# A minibinder for an archaeal lipoate–protein ligase

A phenylalanine on a β-strand marks this site on the lipoate–protein ligase of a Thermoprotei archaeon. Nearby lie a tyrosine, a proline and a leucine, along with a polar patch formed by a lysine and an aspartate. All structures and binding outcomes here are computational estimates, and none has been measured.

Target sequence: MVERMEIVKRIPGGKTLKVEVELEKGIIKKVVFSGDFFAYPPEVFEELEESLRYTRIEEIEEKIRKYHGKIALLGLSLEDIISTLKELLELS

Starting binder, 75 residues: NPPVEVFVNMTLRGDTITVRYIDLDGNEVDAFVMERPSPSMSDLDFLQLGYDEIHARADEKNLEILSIKLTDKPQ

Folding the sequences together gives this model.
Amino acid sequence: MVERMEIVKRIPGGKTLKVEVELEKGIIKKVVFSGDFFAYPPEVFEELEESLRYTRIEEIEEKIRKYHGKIALLGLSLEDIISTLKELLELS
Amino acid sequence: NPPVEVFVNMTLRGDTITVRYIDLDGNEVDAFVMERPSPSMSDLDFLQLGYDEIHARADEKNLEILSIKLTDKPQ
């Protein structure tokens, strides 16, 4: 059974991040990040989202961190994306 | 007054940024055009200016931005 989850988080400094995840048996089937932030180049940000498909939830942080320095983010940081996704997945 | 919820589309074509604010019904409720202030300004620095103006106008007009997307990239 695929579980669909989402969280909306107000980032310090006034921006909003929405994370939507489809999860099955601890495996990410899909993730979408949205909000009033800006990511450039957009094709590399889409690549980040795609890279998380079929990823074990314990491995998401490592995969996301590989994009450090490859995406310009305005309004939030890669760490904000990581922490929000971990909160949604209850990865304590 | 509750803010009007909008999606923001930004395009960069040459030295021109065009921004459109679209409400949930698909109506354009605001828009603006910005020219690159200097030919030496990078695309990213120019996009930063567009991003800052997007938020400044949203605050002024009581708009709540649900997303900002770069579309029709000429780069």

The binder meets the target mainly through helix 1 and strand 5. Each step makes substitutions in the parent sequence, meaning the best binder so far.

## Helix 1 and strand 5

Q: What does L47Q/Q48F/Y51I/K69L do in helix 1 and strand 5?

A: It underperforms badly in silico and is dropped. No reliable pose emerges. In the parent sequence, Leu47 rests on target Phe38 and Tyr40, while binder Tyr51 lies against target Lys15, Phe37, Phe38 and Leu74. Losing that packing may matter, but no substitution is isolated.

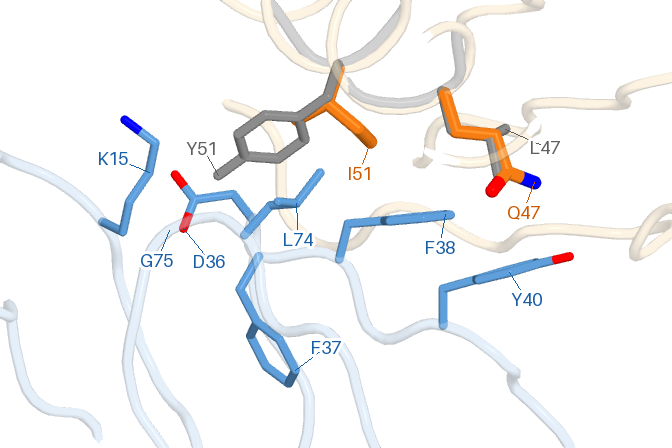
Y51I and L47Q are overlaid on the parent pose near target Lys15, Phe38 and Tyr40, with old side chains gray, new ones orange and target residues blue. Throughout, dashed lines are the polar contacts of just the one model drawn; the discussion ignores those that don't recur across predictions.

Q: How does L70E, in strand 5, fare?

A: Predicted affinity increases greatly, and this becomes the parent sequence. Glutamate keeps leucine's contacts with target Phe38 and Pro42 but gives up Tyr40. Binder Tyr51 gains packing on target Asp36 and Gly75, and binder Ile68 reaches target Phe38. The benefit may come from this resettling, since the glutamate's own contacts do not explain it.

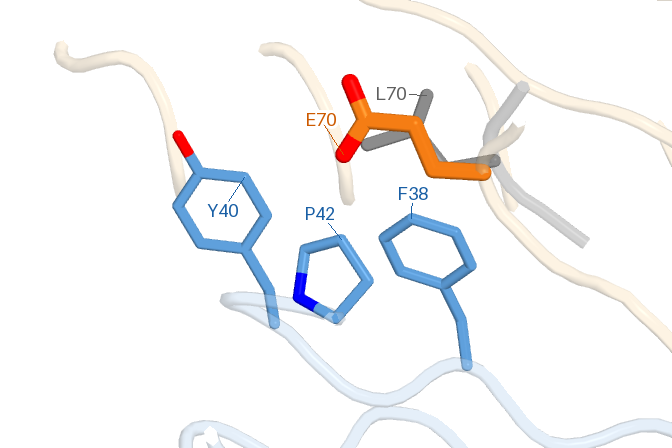
L70E is shown with target Phe38, Tyr40 and Pro42.

Q: What follows from D43S/L66Q/S67D/I68Y, mostly around the start of strand 5?

A: The variant is far inferior by the score and is discarded. It cannot be placed with confidence. Binder Leu66 and Ile68 had formed backbone hydrogen bonds with target Gly35, a pairing that a bulky tyrosine might disturb.

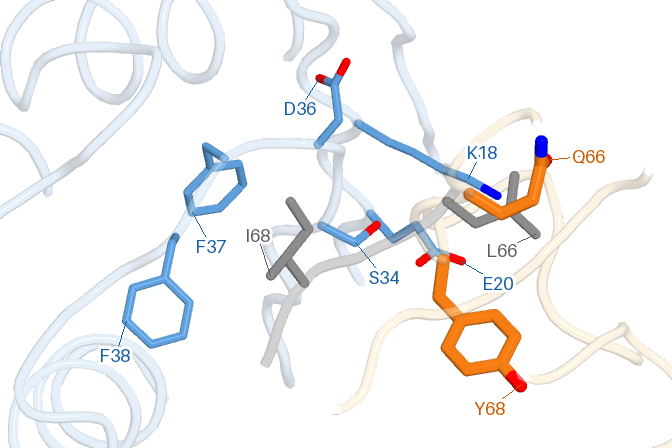
I68Y and L66Q are overlaid on the parent pose near target Ser34, Asp36 and Phe38.

## The binder's sheet

Q: What about M10I, in strand 1?

A: It is expected to hurt, so methionine stays. Both side chains touch target Phe38. Elsewhere, binder Ile68 gains target Phe37 and binder Tyr51 loses its packing on target Asp36, shifts that offer no clear explanation.

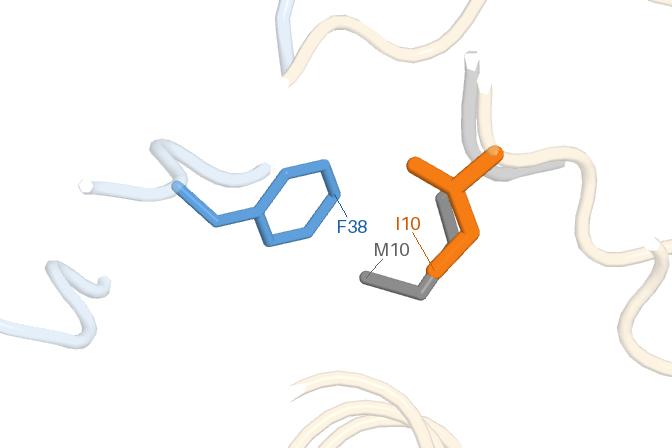
M10I is shown beside target Phe38.

Q: What does I65P/I68A do in strands 4 and 5?

A: Predicted affinity decreases sharply, and the pair is dropped. The model finds no dependable pose. Both isoleucines had leaned on target Asp36, and binder Ile68 also on target Phe38. Proline removes a backbone hydrogen-bond donor and alanine removes bulk, so either could be responsible.

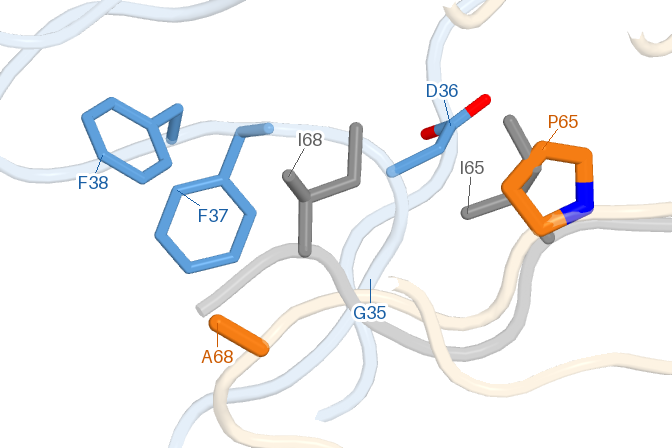
I68A and I65P are overlaid on the parent pose near target Gly35, Asp36 and Phe38.

Q: How does M10Y/K69M, in strands 1 and 5, compare?

A: It underperforms heavily in silico and is set aside. Its placement is uncertain. Binder Met10 had sat against target Phe38, which binder Lys69 only grazed, so the new ring may crowd that spot.

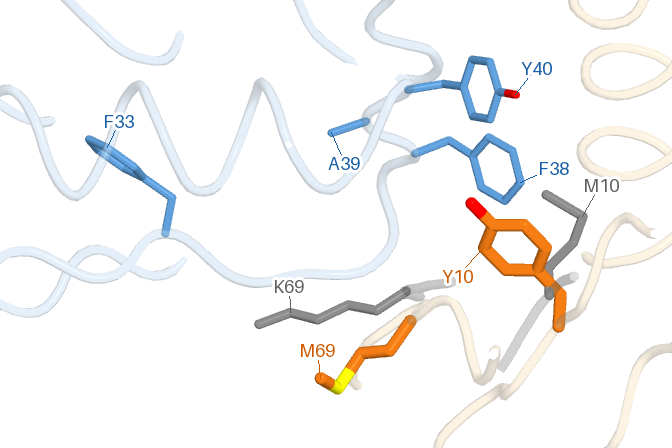
M10Y and K69M are shown with target Phe33, Phe38 and Tyr40.

## Along helix 1

Q: What is the effect of Q48R?

A: Predicted affinity is essentially unchanged, and the parent sequence stands. Glutamine and arginine both merely brush target Leu74, suggesting a peripheral position.

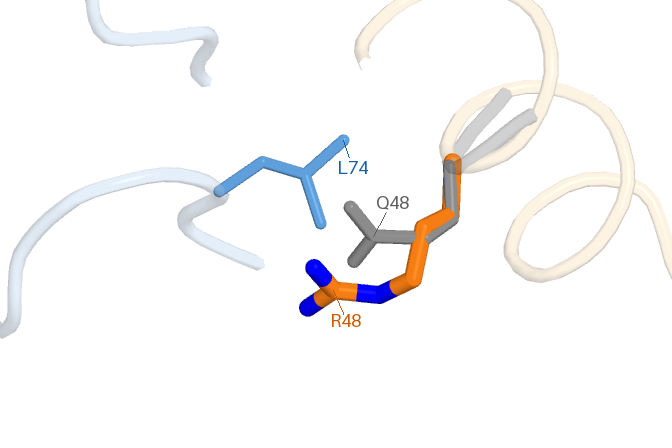
Q48R is shown beside target Leu74.

Q: And V4R/N9D/H55D/K69Q, across sheet and helix?

A: This step is expected to hurt greatly and is not kept. No trustworthy pose results. Binder Val4 and Asn9 had no lasting target contact, but His55 touched target Lys15 and hydrogen-bonded to the backbone of target Asp36. An aspartate there might repel that acidic neighbor.

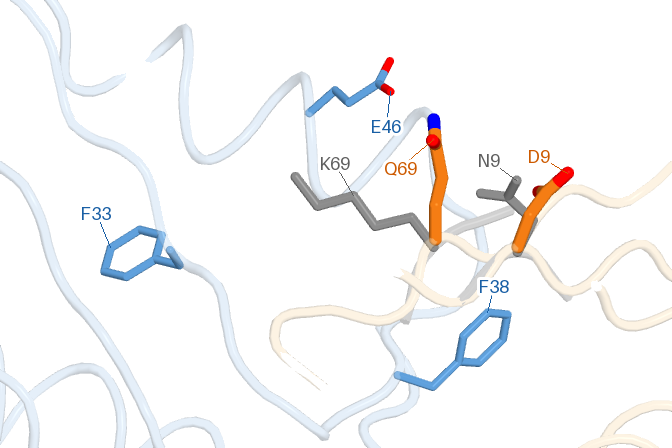
K69Q and N9D are overlaid on the parent pose near target Phe33, Phe38 and Glu46.

Q: What does L44F do?

A: It is far inferior by the score, so leucine stays. The ring keeps target Ala72 and adds Leu74, while binder Tyr51 loses packing on target Asp36. The extra bulk may shift the helix, and an added contact need not be a gain.

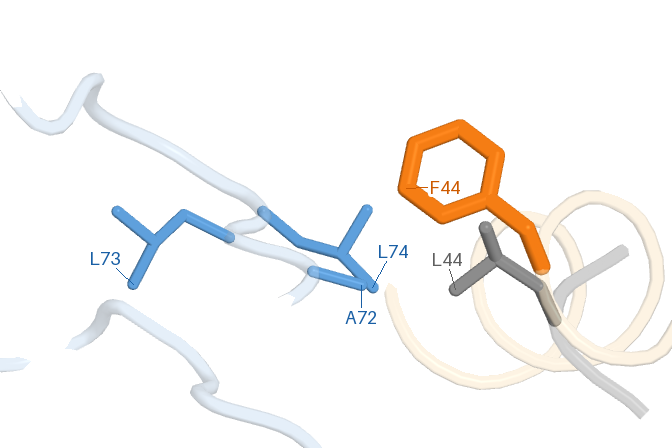
L44F is shown with target Ala72, Leu73 and Leu74.

## Around target Asp36 and Phe38

Q: How does I65T/E70Y, in strands 4 and 5, fare?

A: Predicted affinity decreases steeply, and neither substitution is kept. Threonine hydrogen-bonds to target Asp36, and tyrosine covers target Phe38, Tyr40 and Pro42. However, binder His55 and Leu66 lose their hydrogen bonds to the target backbone, which may outweigh the additions.

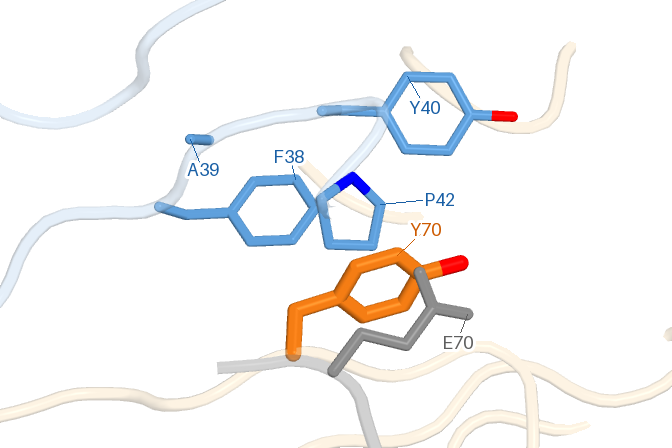
E70Y is shown with target Phe38, Tyr40 and Pro42.

Q: What comes of M10H/Y51R, in strand 1 and helix 1?

A: The pair underperforms severely in silico and is dropped. It has no reliable pose. Binder Tyr51 had packed broadly and hydrogen-bonded to the backbone of target Asp36 and Leu74. Arginine probably replaces that ring poorly, and it would bring positive charge near target Lys15.

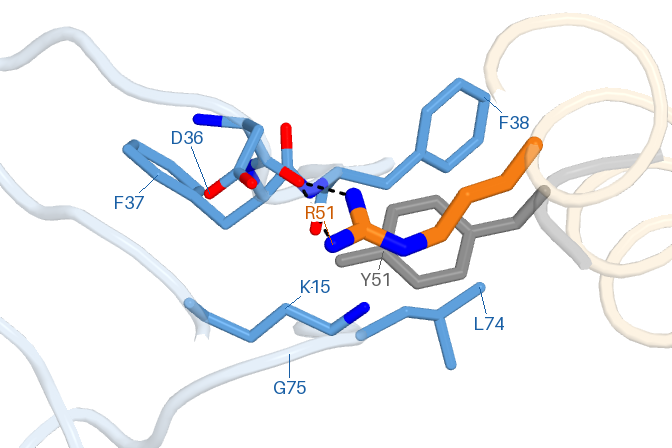
Y51R is shown among target Lys15, Asp36, Phe38 and Leu74.

Q: What about I68P/E70F, both in strand 5?

A: It is much inferior by the score and is discarded. The model cannot settle on a pose. Proline lacks an amide hydrogen, so it plausibly disrupts the backbone pairing of binder Ile68 with target Gly35, though the phenylalanine may contribute.

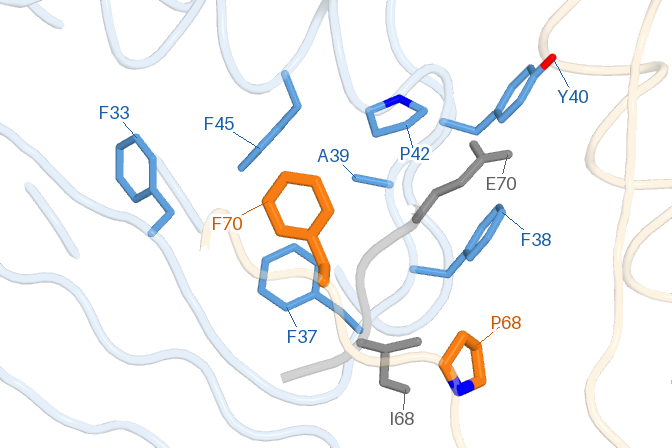
I68P and E70F are overlaid on the parent pose near target Phe37, Phe38 and Pro42.

Q: What does L44V/H55R do in helix 1?

A: It ties in silico, leaving the parent sequence in place. Valine still touches target Ala72. Arginine forms a salt bridge with target Asp36 but sits near the like charge of target Lys15, so attraction and repulsion may cancel.

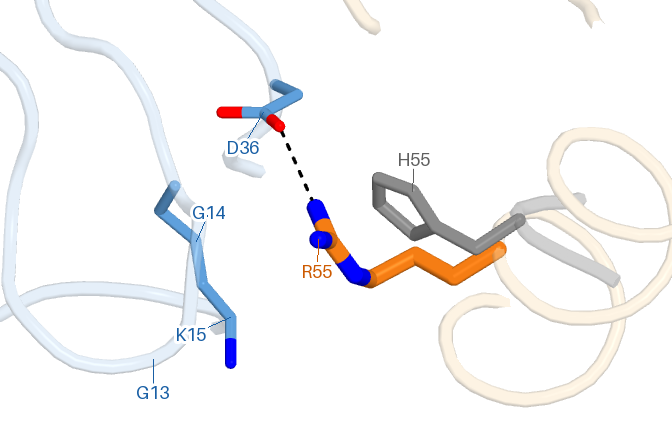
H55R is shown with target Lys15 and Asp36.

## The flanks at target Tyr40 and Lys15

Q: How does M10I/Q48R/E70L/D72L, across sheet and helix, compare?

A: It outperforms the parent sequence in silico and replaces it. Binder Leu70 regains target Tyr40, and binder Leu72 settles on target Tyr40 and Pro42, where aspartate made no stable contact. This wider nonpolar patch is a plausible cause, though D72L is never tested alone. Context evidently matters, since Ile10 and Leu70 were each the inferior choice in single comparisons.

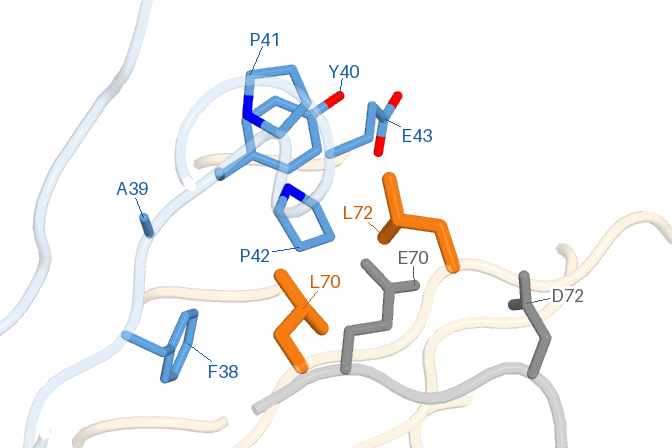
E70L and D72L are shown with target Phe38, Tyr40 and Pro42.

Q: What follows from H55N/S67N, in helix 1 and strand 5?

A: The pair is superior by the score and is carried forward. Binder Asn55 trades histidine's packing for a hydrogen bond to target Lys15. Binder Asn67 touches target Ser34 and hydrogen-bonds to the backbone of target Gly35, which serine only skimmed. Neutral amides seem to suit these polar partners, but the credit cannot be divided.

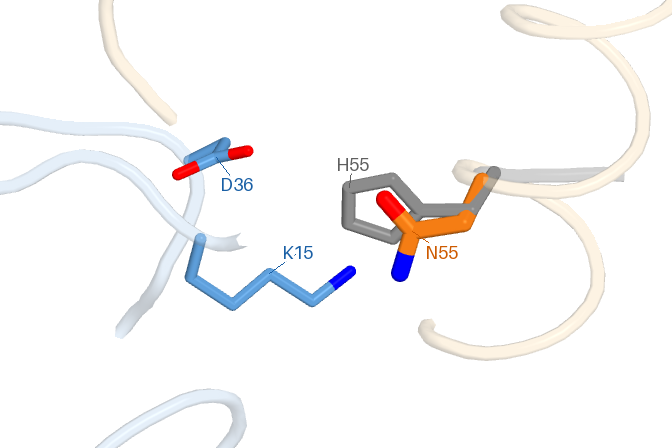
H55N is shown with target Lys15 and Asp36.

Q: What is the effect of Y51R/L72F, in the same two segments?

A: Predicted affinity decreases greatly, and the pair is rejected. As with the earlier Y51R variant, no dependable pose appears. This points toward the loss of the tyrosine's broad packing, although both steps include another substitution.

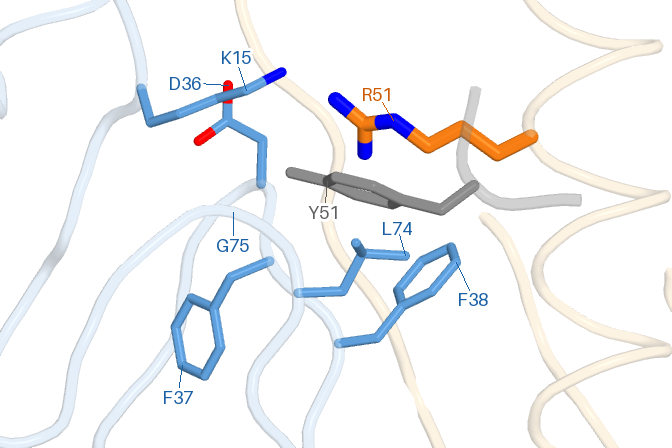
Y51R is shown near target Lys15, Phe37, Phe38 and Leu74.

Q: How does L44M/R48Q/N55Y/N67T, mostly in helix 1, fare?

A: It is expected to hurt considerably and is dropped. Methionine reaches target Leu74 as glutamine withdraws from it. Both asparagine hydrogen bonds disappear, although tyrosine makes new ones to target Asp36. The lost amides or the longer side chain at binder position 44 could be the cause.

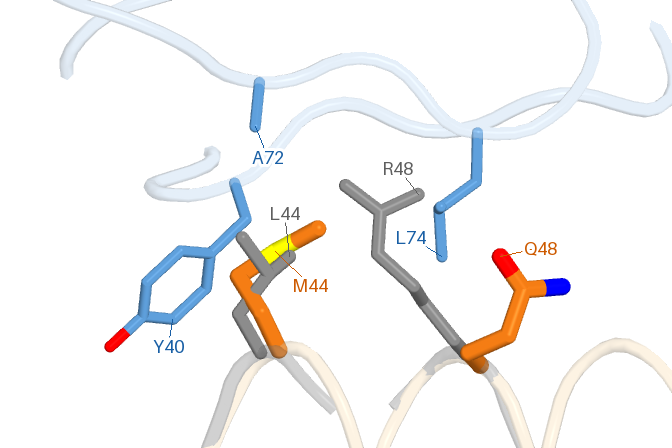
L44M and R48Q are shown with target Tyr40, Ala72 and Leu74.

Q: What does L47E/L72I do in helix 1 and strand 5?

A: It underperforms by a wide margin in silico and is not kept. The binder adopts a different pose, with its Glu47 forming a salt bridge to target Arg4 near the like-charged target Glu6. Binder Ile72 pairs with that arginine's backbone. Charge is probably unwelcome where leucine had covered target Phe38 and Tyr40.

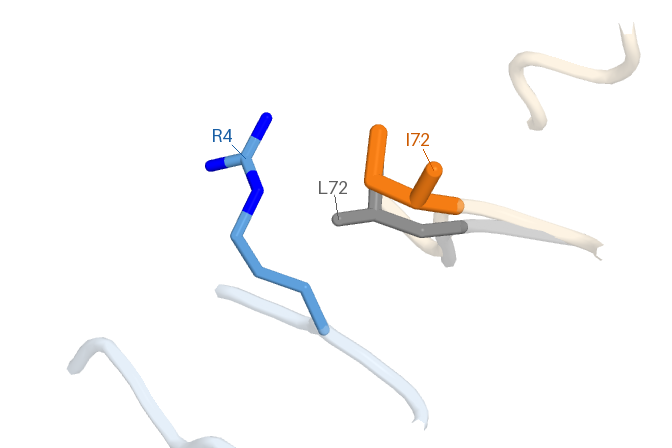
L72I is shown beside target Arg4, with the parent binder overlaid on the variant's pose.

## The whole interface

The best design comes from the H55N/S67N step and carries M10I/Q48R/H55N/S67N/D72L relative to the start. It is far superior to the start by the score, and its interface is predicted with confidence.

Final sequence: NPPVEVFVNITLRGDTITVRYIDLDGNEVDAFVMERPSPSMSDLDFLRLGYDEINARADEKNLEILNIKLTLKPQ

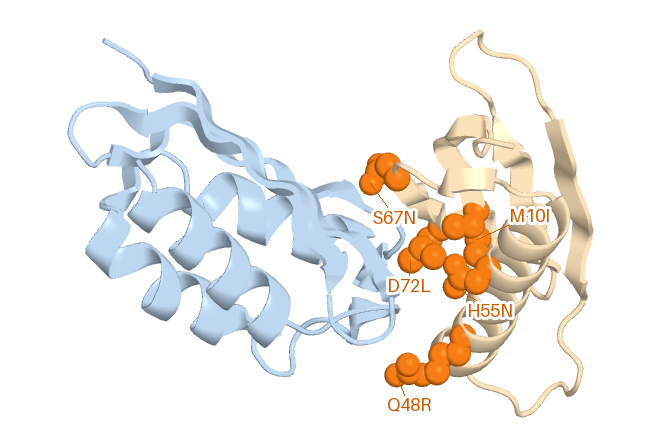
The final complex shows the target in pale blue and the binder in pale orange, with side chains that differ from the start as orange spheres.

The predictions favor nonpolar cover for target Phe38, Tyr40 and Pro42, supplied by binder Leu47, Ile68, Leu70 and Leu72, although glutamate at position 70 serves well in one background. They favor keeping binder Tyr51 at the center and preserving the backbone pairing of binder Leu66 and Ile68 with target Gly35. At the polar edge, they favor asparagines together at binder positions 55 and 67.

They disfavor phenylalanine at binder position 44. On the less direct evidence of combined substitutions, they also disfavor polar or charged residues at binder position 47, replacement of its Tyr51, prolines in its contacting strands, and aromatic rings at its positions 10, 68 and 70.